# Antibody Fv variants against Clostridium acylphosphatase

The target is acylphosphatase from Clostridium: MYRIKVLINGHVQGVGFRYFVCSLASKFNLTGFVKNLDNGDVYLEAQGSKENLEEFTILLKEGNRFSTVLGVDIDKTDIIPSEHKFKMKY

The starting Fv, with its heavy chain (HC) and light chain (LC) each numbered sequentially: VH: QVQLVQSGAEVKKPGASVKVSCKAFGYTFTRSFIHWVRQAPGQGLEWVGWIYVLFGRTNYAQKFQGRVTMTRDTSISTAYMELSRLRSDDTAVYYCARQPFSLDFSYIWGQGTMVTVSS VL: DIQMTQSPSSVSASVGDRVTIACRASESIMNALNWYQQRPGKAPQLLIYAASNLQSGVPSRFSGSGSGTDFTLTINSLQPEDFATYYCQQEFGNPTTFGGGTKLEIK

This is the structural model for those sequences.
Amino acid sequence: MYRIKVLINGHVQGVGFRYFVCSLASKFNLTGFVKNLDNGDVYLEAQGSKENLEEFTILLKEGNRFSTVLGVDIDKTDIIPSEHKFKMKY
Amino acid sequence: QVQLVQSGAEVKKPGASVKVSCKAFGYTFTRSFIHWVRQAPGQGLEWVGWIYVLFGRTNYAQKFQGRVTMTRDTSISTAYMELSRLRSDDTAVYYCARQPFSLDFSYIWGQGTMVTVSS
Amino acid sequence: DIQMTQSPSSVSASVGDRVTIACRASESIMNALNWYQQRPGKAPQLLIYAASNLQSGVPSRFSGSGSGTDFTLTINSLQPEDFATYYCQQEFGNPTTFGGGTKLEIK
């Protein structure tokens, strides 16, 4: 069980990217959240198995049809044992 | 150009297994999910599962857990679905459908494989 | 699982008629909804993706609308080739799920 925090830069706001992230998290049984940052970046935290997180991050780097992902910064963080959902935050 | 070609129709007895193939053309096979969807005669579409082609990871509908196995052979760009312990209510057309990594909602479907289970 | 409720289950109409088919999701799916046409003995063929976008080669008499939970497929001025079964499909959640279908029959 791992938790990651991810900072995504590029053309990633206003293009349905947060919904794309939520759909990916559903496919890989991840918990966490995703939100837009004021500087145009997207920030997320995701928690699950090491294998699921690795596969998830590969797809994050691809982006959705309308986004352009220029950079993805990933760091490990502490797990949250009581987390059961992946949420979109505002 | 992008195309999925499935194996031919199968007739099986109850208790047997069937393995359906789905060969991909015209795109990078490993950068996709392959979904399997079935349709019993006169019925709607029922999702069976998907395979994440790059890593071979699978996700099956609960109804099929323990009876279905999805695999792929990346050297020949082919996905497989095997369904065991067949029952008469498994009679259906089985479709494969490709979903790209971008999840852009555009599926490409195979032509379907009729599987008939009868005694 | 996200349930898709499609209505009506069947409709009888004449060439030239306008037909509307509804699809409702059990929770918000944003615009992640596809519409398919299926003729007897054939695989489903994509008509509309992301709720409102016409797939390449689909006639402009087909249109889709809606977001969130309520979606509509409209066929203006029915043609003989439009008599088929229509399905909605959501792509937001895992697994993808389908509506029960709408059979469009000639009157």

Every structure and effect described here comes from computational prediction, not measurement.

## The heavy-chain loops

I'm tempted to drop HC F101→W from the panel. Would that mean missing a better binder?

Prediction: Yes, keep it; it is expected to bind better. With phenylalanine at this CDR-H3 position, the starting design cannot be placed reliably on the target. With tryptophan it can, and the new ring rests against target E62, G63 and N64. The broader indole plausibly gives a better foothold where a target helix runs into a loop. This variant becomes the current lead.

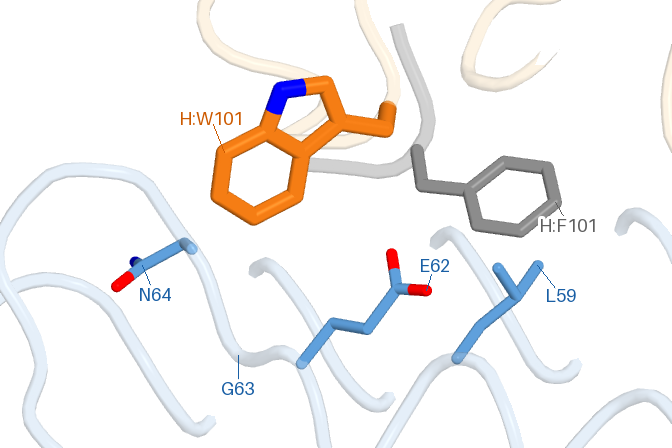
HC F101→W, with the old side chain in gray, the new one in orange, and target L59, E62, G63 and N64 in blue. In every panel, a dashed line is a polar contact in that particular model; a bond that most other predictions lack is treated as absent in the text.

Does HC R57→Y leave the antibody binding better or worse than the current lead?

Prediction: Far worse, as modelled. In CDR-H2, the arginine lies against target F28, forms salt bridges with E51 and E55, and hydrogen-bonds to N52. The tyrosine variant has no dependable pose. Losing the positive charge beside this acidic patch may be what hurts in this background.

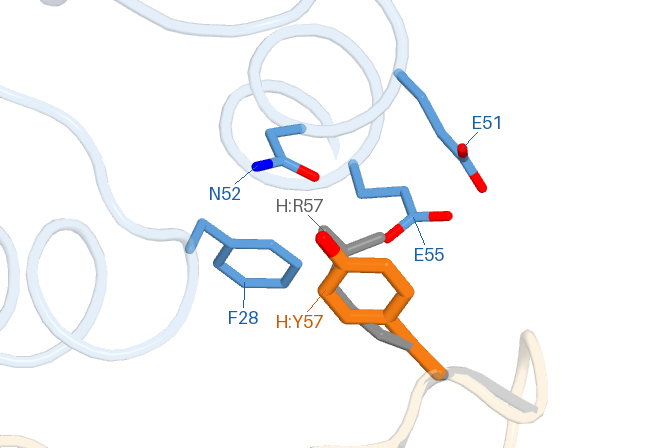
HC R57→Y, overlaid on the earlier design's pose, with target F28, E51, N52 and E55.

In which direction does HC R31→K/F55→Y/S102→A push binding?

Prediction: Computed binding goes sharply downward. In the current lead, HC R31 pairs with target E62, HC F55 leans on target E55 and I58, and HC S102 grazes target F20, N64 and R65. The mutations look conservative, yet together they leave the binding mode uncertain, and no single one can be blamed.

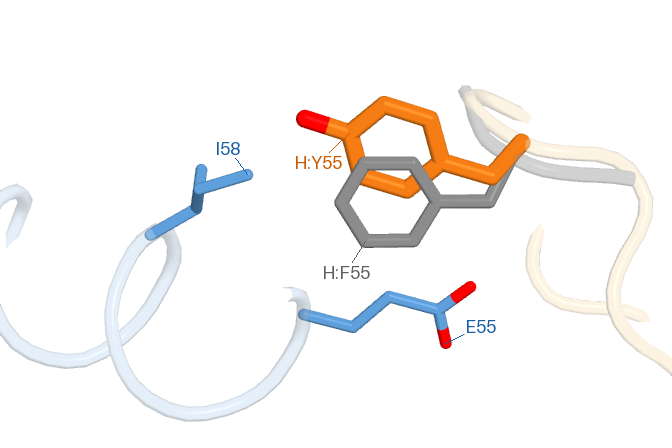
HC F55→Y beside target E55 and I58.

Would leaving HC L54→R off the panel mean missing a better binder?

Prediction: No, it is expected to bind about the same. The CDR-H2 leucine makes no consistent contact, whereas arginine reaches target E62 to form a salt bridge. That glutamate already has a partner in HC R31, so another may add little. The current lead keeps leucine.

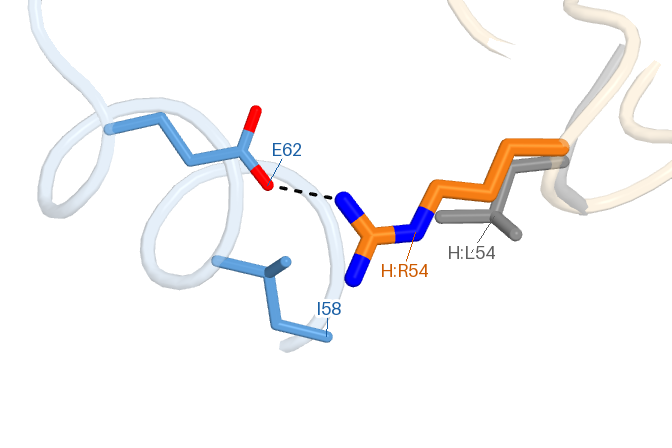
HC L54→R near target I58 and E62.

Is binding better or worse than in the current lead with HC R31→N?

Prediction: Neither; modelled binding looks about equal. This CDR-H1 position gives up its salt bridge to target E62, and asparagine finds no lasting partner. HC W101 also loses target N64, while HC F105 and LC A32 come away from target Y19. The salt bridge appears dispensable, but the mutation is not carried forward.

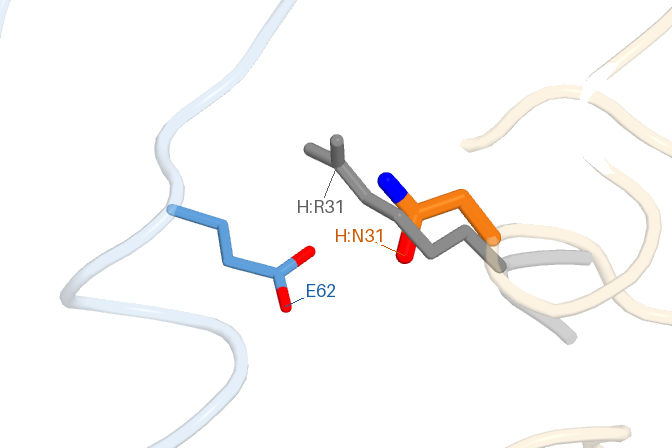
HC R31→N shown with target E62.

Which way does HC L103→E move binding?

Prediction: Downward, in the model. The CDR-H3 leucine nestles against S23, L24 and K27 on a target helix, and with glutamate no reliable pose emerges. The cost of burying a carboxylate probably outweighs any attraction to target K27.

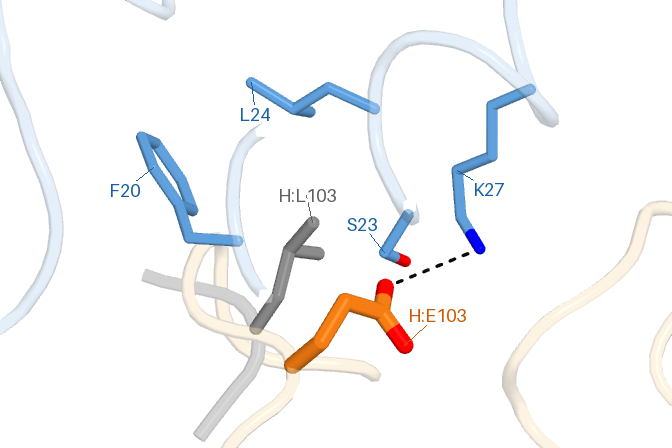
HC L103→E among target F20, S23, L24 and K27.

Suppose I drop HC L103→V. Would I miss a better binder?

Prediction: No, drop it; predicted binding declines steeply. Valine is still hydrophobic, but the arrangement that sets leucine against target S23, L24 and K27 gives way to an uncertain one. Hydrophobicity alone seems insufficient, and a shorter, β-branched side chain may fit this surface poorly.

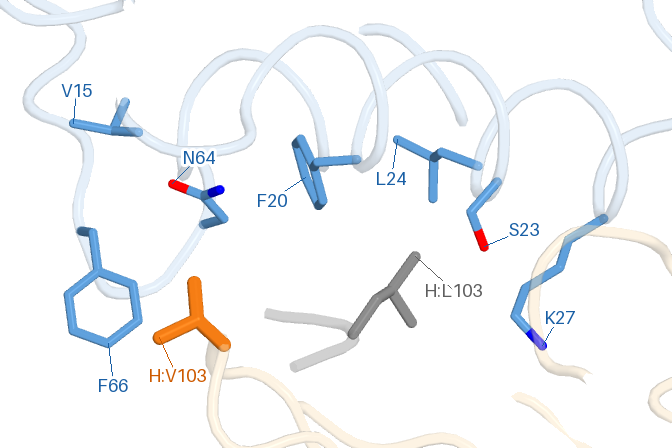
HC L103→V, superimposed on the earlier design's pose, with target residues including F20, S23, L24 and K27.

Does HC F33→W make for better or worse binding than the current lead?

Prediction: Neither; the two are computed to be about level. Phenylalanine in CDR-H1 contacts target K27, and tryptophan extends that contact to target F28 and L59. There is evidently room for a larger ring, but wider contact brings no clear benefit, so phenylalanine stays.

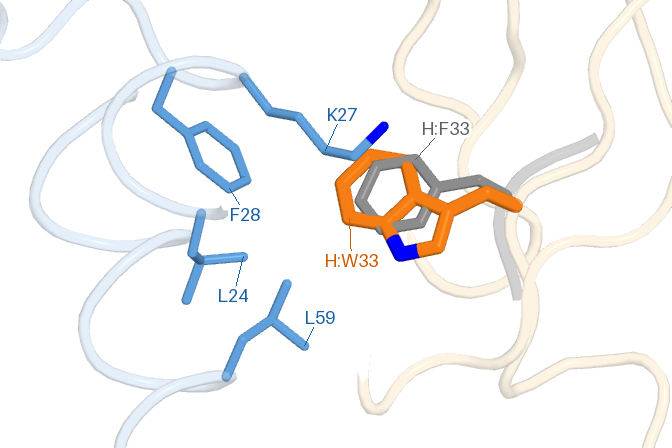
HC F33→W facing target L24, K27, F28 and L59.

## CDR-L1 and the heavy-chain contacts

In which direction does HC F55→W/HC F105→Y/LC M30→Q push binding?

Prediction: Modelled binding falls a long way. In the current lead, HC F55 meets target E55 and I58, HC F105 meets target Y19, and LC M30 meets target M88. The variant cannot be positioned with confidence. Added bulk or polarity could disturb these contacts, but the individual effects cannot be separated.

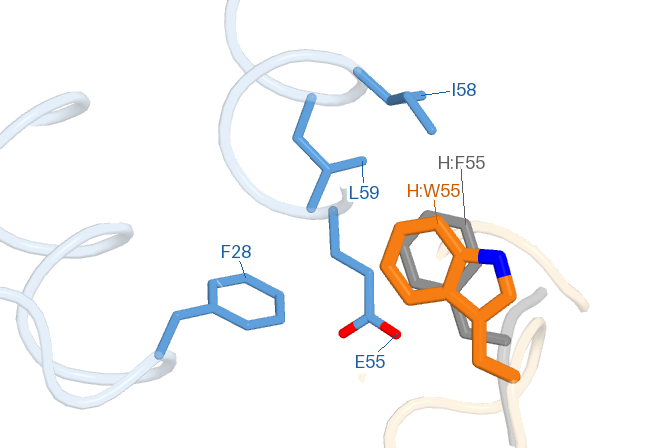
HC F55→W beside target F28, E55, I58 and L59.

I'm tempted to drop LC A32→G. Would that cost me a better binder?

Prediction: Yes, keep it; it is expected to bind far better. Alanine in CDR-L1 presses on target Y19, which glycine only brushes. LC F92 gains contact with target C22 and a hydrogen bond from its own backbone to target S23, while HC W101 loses target N64. Removing the methyl group may let the light chain settle more snugly against the helix. This variant becomes the current lead.

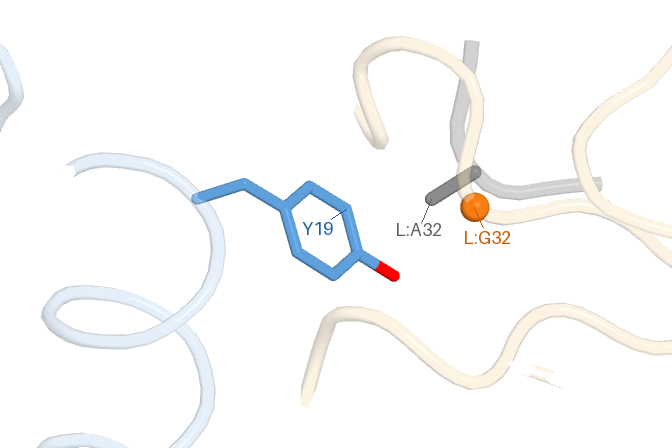
LC A32→G next to target Y19.

Does HC F55→K leave binding better or worse than in the current lead?

Prediction: Neither; expected binding is much the same. Phenylalanine covers target E55, I58 and L59, while lysine keeps only E55. HC F33 picks up target F28 and L59, and HC Y52 hydrogen-bonds to target E55, but HC R57 loses its contact with target F28 and its salt bridge to E55. These shifts may cancel out. The current lead is unchanged.

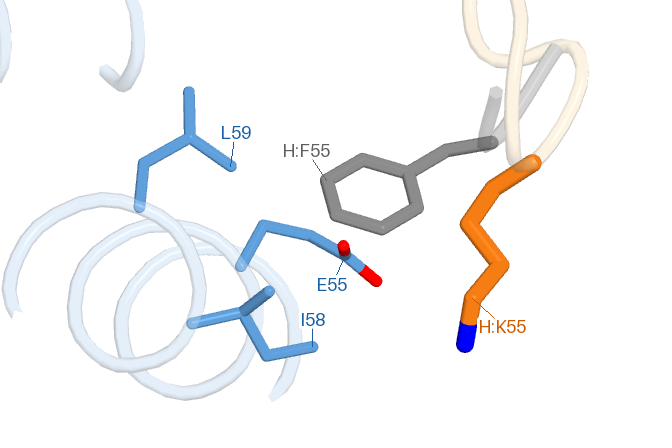
HC F55→K with target E55, I58 and L59.

Where does LC M30→A send binding?

Prediction: Computed binding goes downward. The CDR-L1 methionine spans target Y19 and M88, the latter on a strand, whereas alanine touches only Y19. A long, flexible, nonpolar side chain seems useful for reaching both, and methionine is retained.

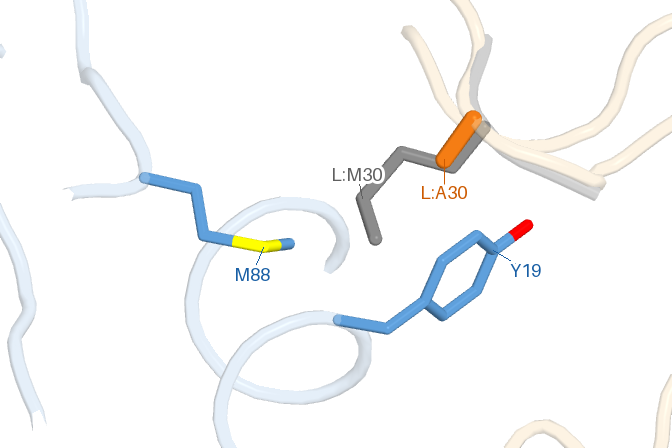
LC M30→A near target Y19 and M88.

If I skip HC R31→N, now in the LC G32 background, do I miss a better binder?

Prediction: No, modelled binding is again about the same. The salt bridge to target E62 disappears and asparagine forms no stable contact in its place. The same result in both backgrounds suggests that this ion pair contributes little. Arginine remains in the current lead.

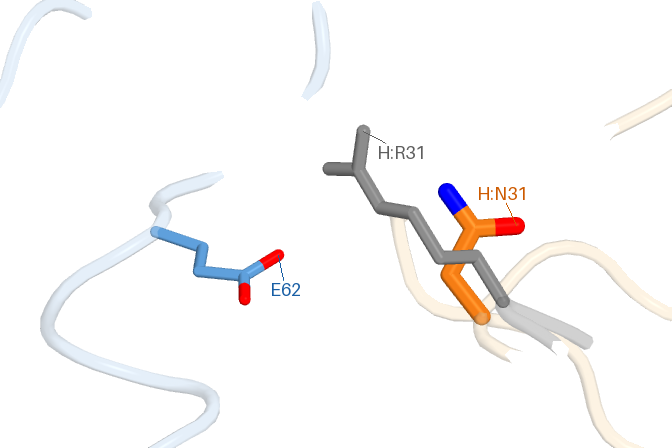
HC R31→N alongside target E62.

## The CDR3 loops and their neighbors

Does HC F55→K/HC R57→Y/LC E91→D bind better or worse than the current lead?

Prediction: Better, according to the model. HC K55 gives up the phenylalanine's contacts with target I58 and L59 but stays against E55 and forms a salt bridge with it. HC Y57 only skims target E51, N52 and E55, where arginine engaged F28, N52 and E55. In CDR-L3, either acid at LC 91 lightly touches target Y19 and S23. Elsewhere, HC F33 gains target F28 and L59, HC Y52 gains target F28, and HC S102 loses target R65.

Alone, HC F55→K is about neutral, and HC R57→Y is very damaging in an earlier lead. Lysine may take over as the positive partner for target E55, making tyrosine acceptable. However, the background differs and LC E91→D is not tested alone, so the credit belongs to the combination. All three mutations enter the current lead.

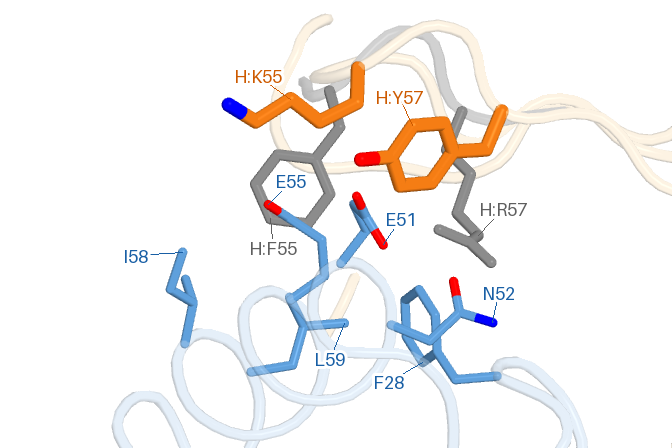
HC F55→K/R57→Y with target F28, E51, N52, E55, I58 and L59.

In which direction does HC L103→Y push binding?

Prediction: Steeply downward, as computed. Tyrosine touches target F20, S23, L24 and K27, just as leucine does. HC S102 trades target N64 for R65, adding a hydrogen bond between their backbones, and the LC D91 backbone hydrogen-bonds to target Y19. These contacts do not explain the decline, though the ring may be too bulky for the site.

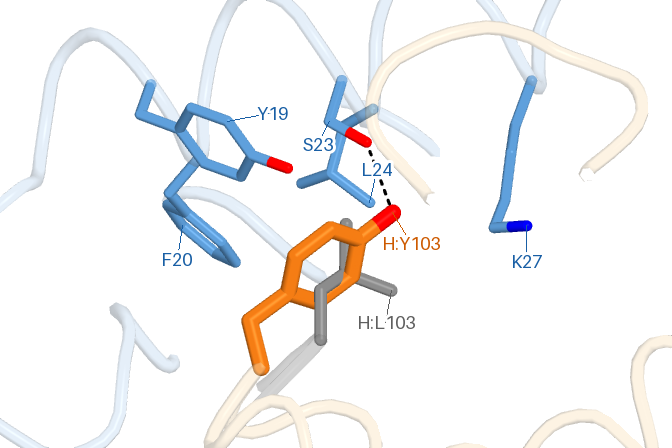
HC L103→Y among target Y19, F20, S23, L24 and K27.

I'm inclined to drop HC F33→M/LC I29→V/LC N94→S. Would I be passing over a better binder?

Prediction: No, drop it; expected binding is far weaker. In the current lead, HC F33 lies against target K27, F28 and L59, and LC I29 just reaches target Y19. LC N94 contacts target S26 and K27, with its backbone hydrogen-bonded to S26. The variant has no trustworthy pose. Losing the aromatic ring could matter, but so could either light-chain mutation.

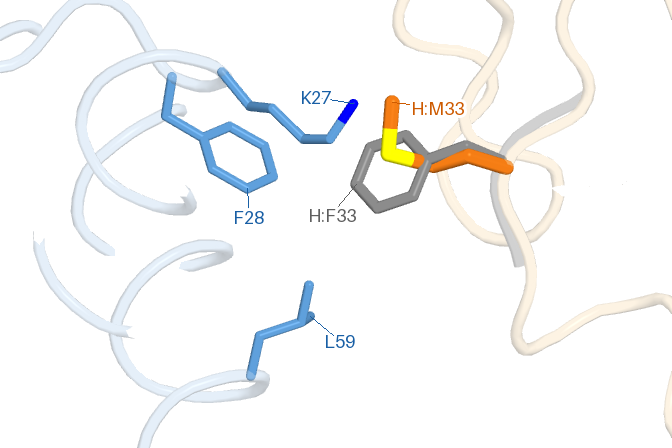
HC F33→M, overlaid on the earlier design's pose, with target K27, F28 and L59.

Compared with the current lead, is HC L103→D/HC F105→K/LC F92→Y better or worse?

Prediction: Modelled binding is much worse. Beforehand, HC L103 sits against target F20, S23, L24 and K27, and HC F105 against target Y19. LC F92 contacts target Y19 and C22 and bonds to S23 through its backbone. Afterward, no placement is convincing. Putting charges into nonpolar contacts is a likely cause, consistent with HC L103→E, though no mutation is isolated here.

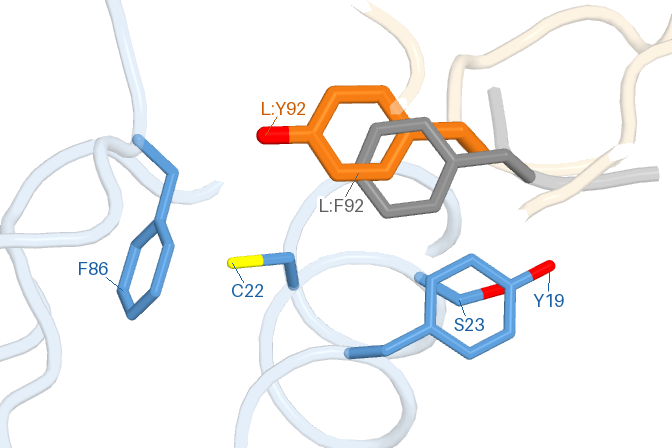
LC F92→Y near target Y19, C22, S23 and F86.

Which way does HC L103→P shift binding?

Prediction: Computed binding drops sharply. Proline keeps target F20 and S23 and adds Y19, but loses the leucine's hold on L24 and K27. HC Y57 gains target F28, and HC W101 gains target F20 and a hydrogen bond to the G63 backbone. Meanwhile, HC F33, W101 and F105 lose target L59, I58 and Y19, respectively. Proline probably reshapes CDR-H3, with effects across the interface, and leucine stays.

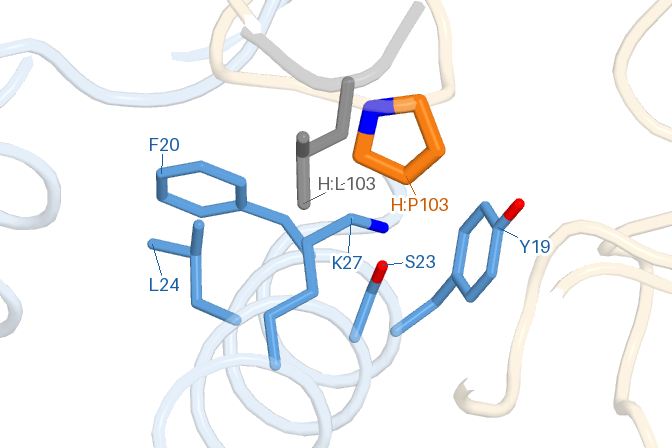
HC L103→P with target Y19, F20, S23, L24 and K27.

## The interface as a whole

The best design overall carries HC F55→K/R57→Y/F101→W and LC A32→G/E91→D. It has a confidently modelled interface and is predicted to bind far better than the start.

Its sequence is: VH: QVQLVQSGAEVKKPGASVKVSCKAFGYTFTRSFIHWVRQAPGQGLEWVGWIYVLKGYTNYAQKFQGRVTMTRDTSISTAYMELSRLRSDDTAVYYCARQPWSLDFSYIWGQGTMVTVSS VL: DIQMTQSPSSVSASVGDRVTIACRASESIMNGLNWYQQRPGKAPQLLIYAASNLQSGVPSRFSGSGSGTDFTLTINSLQPEDFATYYCQQDFGNPTTFGGGTKLEIK

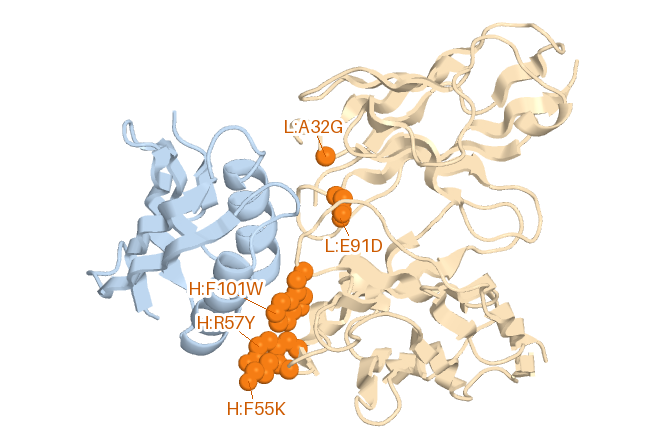
The whole final complex, with the target in pale blue, the binder in pale orange, and side chains that differ from the start as orange spheres.

Along the target helix bearing Y19 to F28, the predictions favor closely fitted nonpolar side chains. Leucine at HC 103 is the clearest preference, since glutamate, valine, tyrosine and proline all fare worse. Around target Y19, they favor glycine at LC 32 and a methionine at LC 30 long enough to reach target M88. The best design also sets HC F105 and LC F92 against target Y19, and surrounds target K27 with HC F33, W50 and Q99 and LC N94, although their separate contributions are not established.

On the target's acidic helix, the predictions favor tryptophan at HC 101, against target I58, L59 and E62. Either phenylalanine or tryptophan at HC 33 can span target F28 and L59. A positive CDR-H2 side chain near target E55 also appears useful, whether HC R57 or, in the best combination, HC K55 accompanied by HC Y57 and LC D91.

The predictions argue against changing the charge or shape of HC L103, trimming LC M30 to alanine, or removing the charge at HC 57 with no replacement nearby. Salt bridges to target E62 make little computed difference, so an added contact alone is a poor reason to expect tighter binding.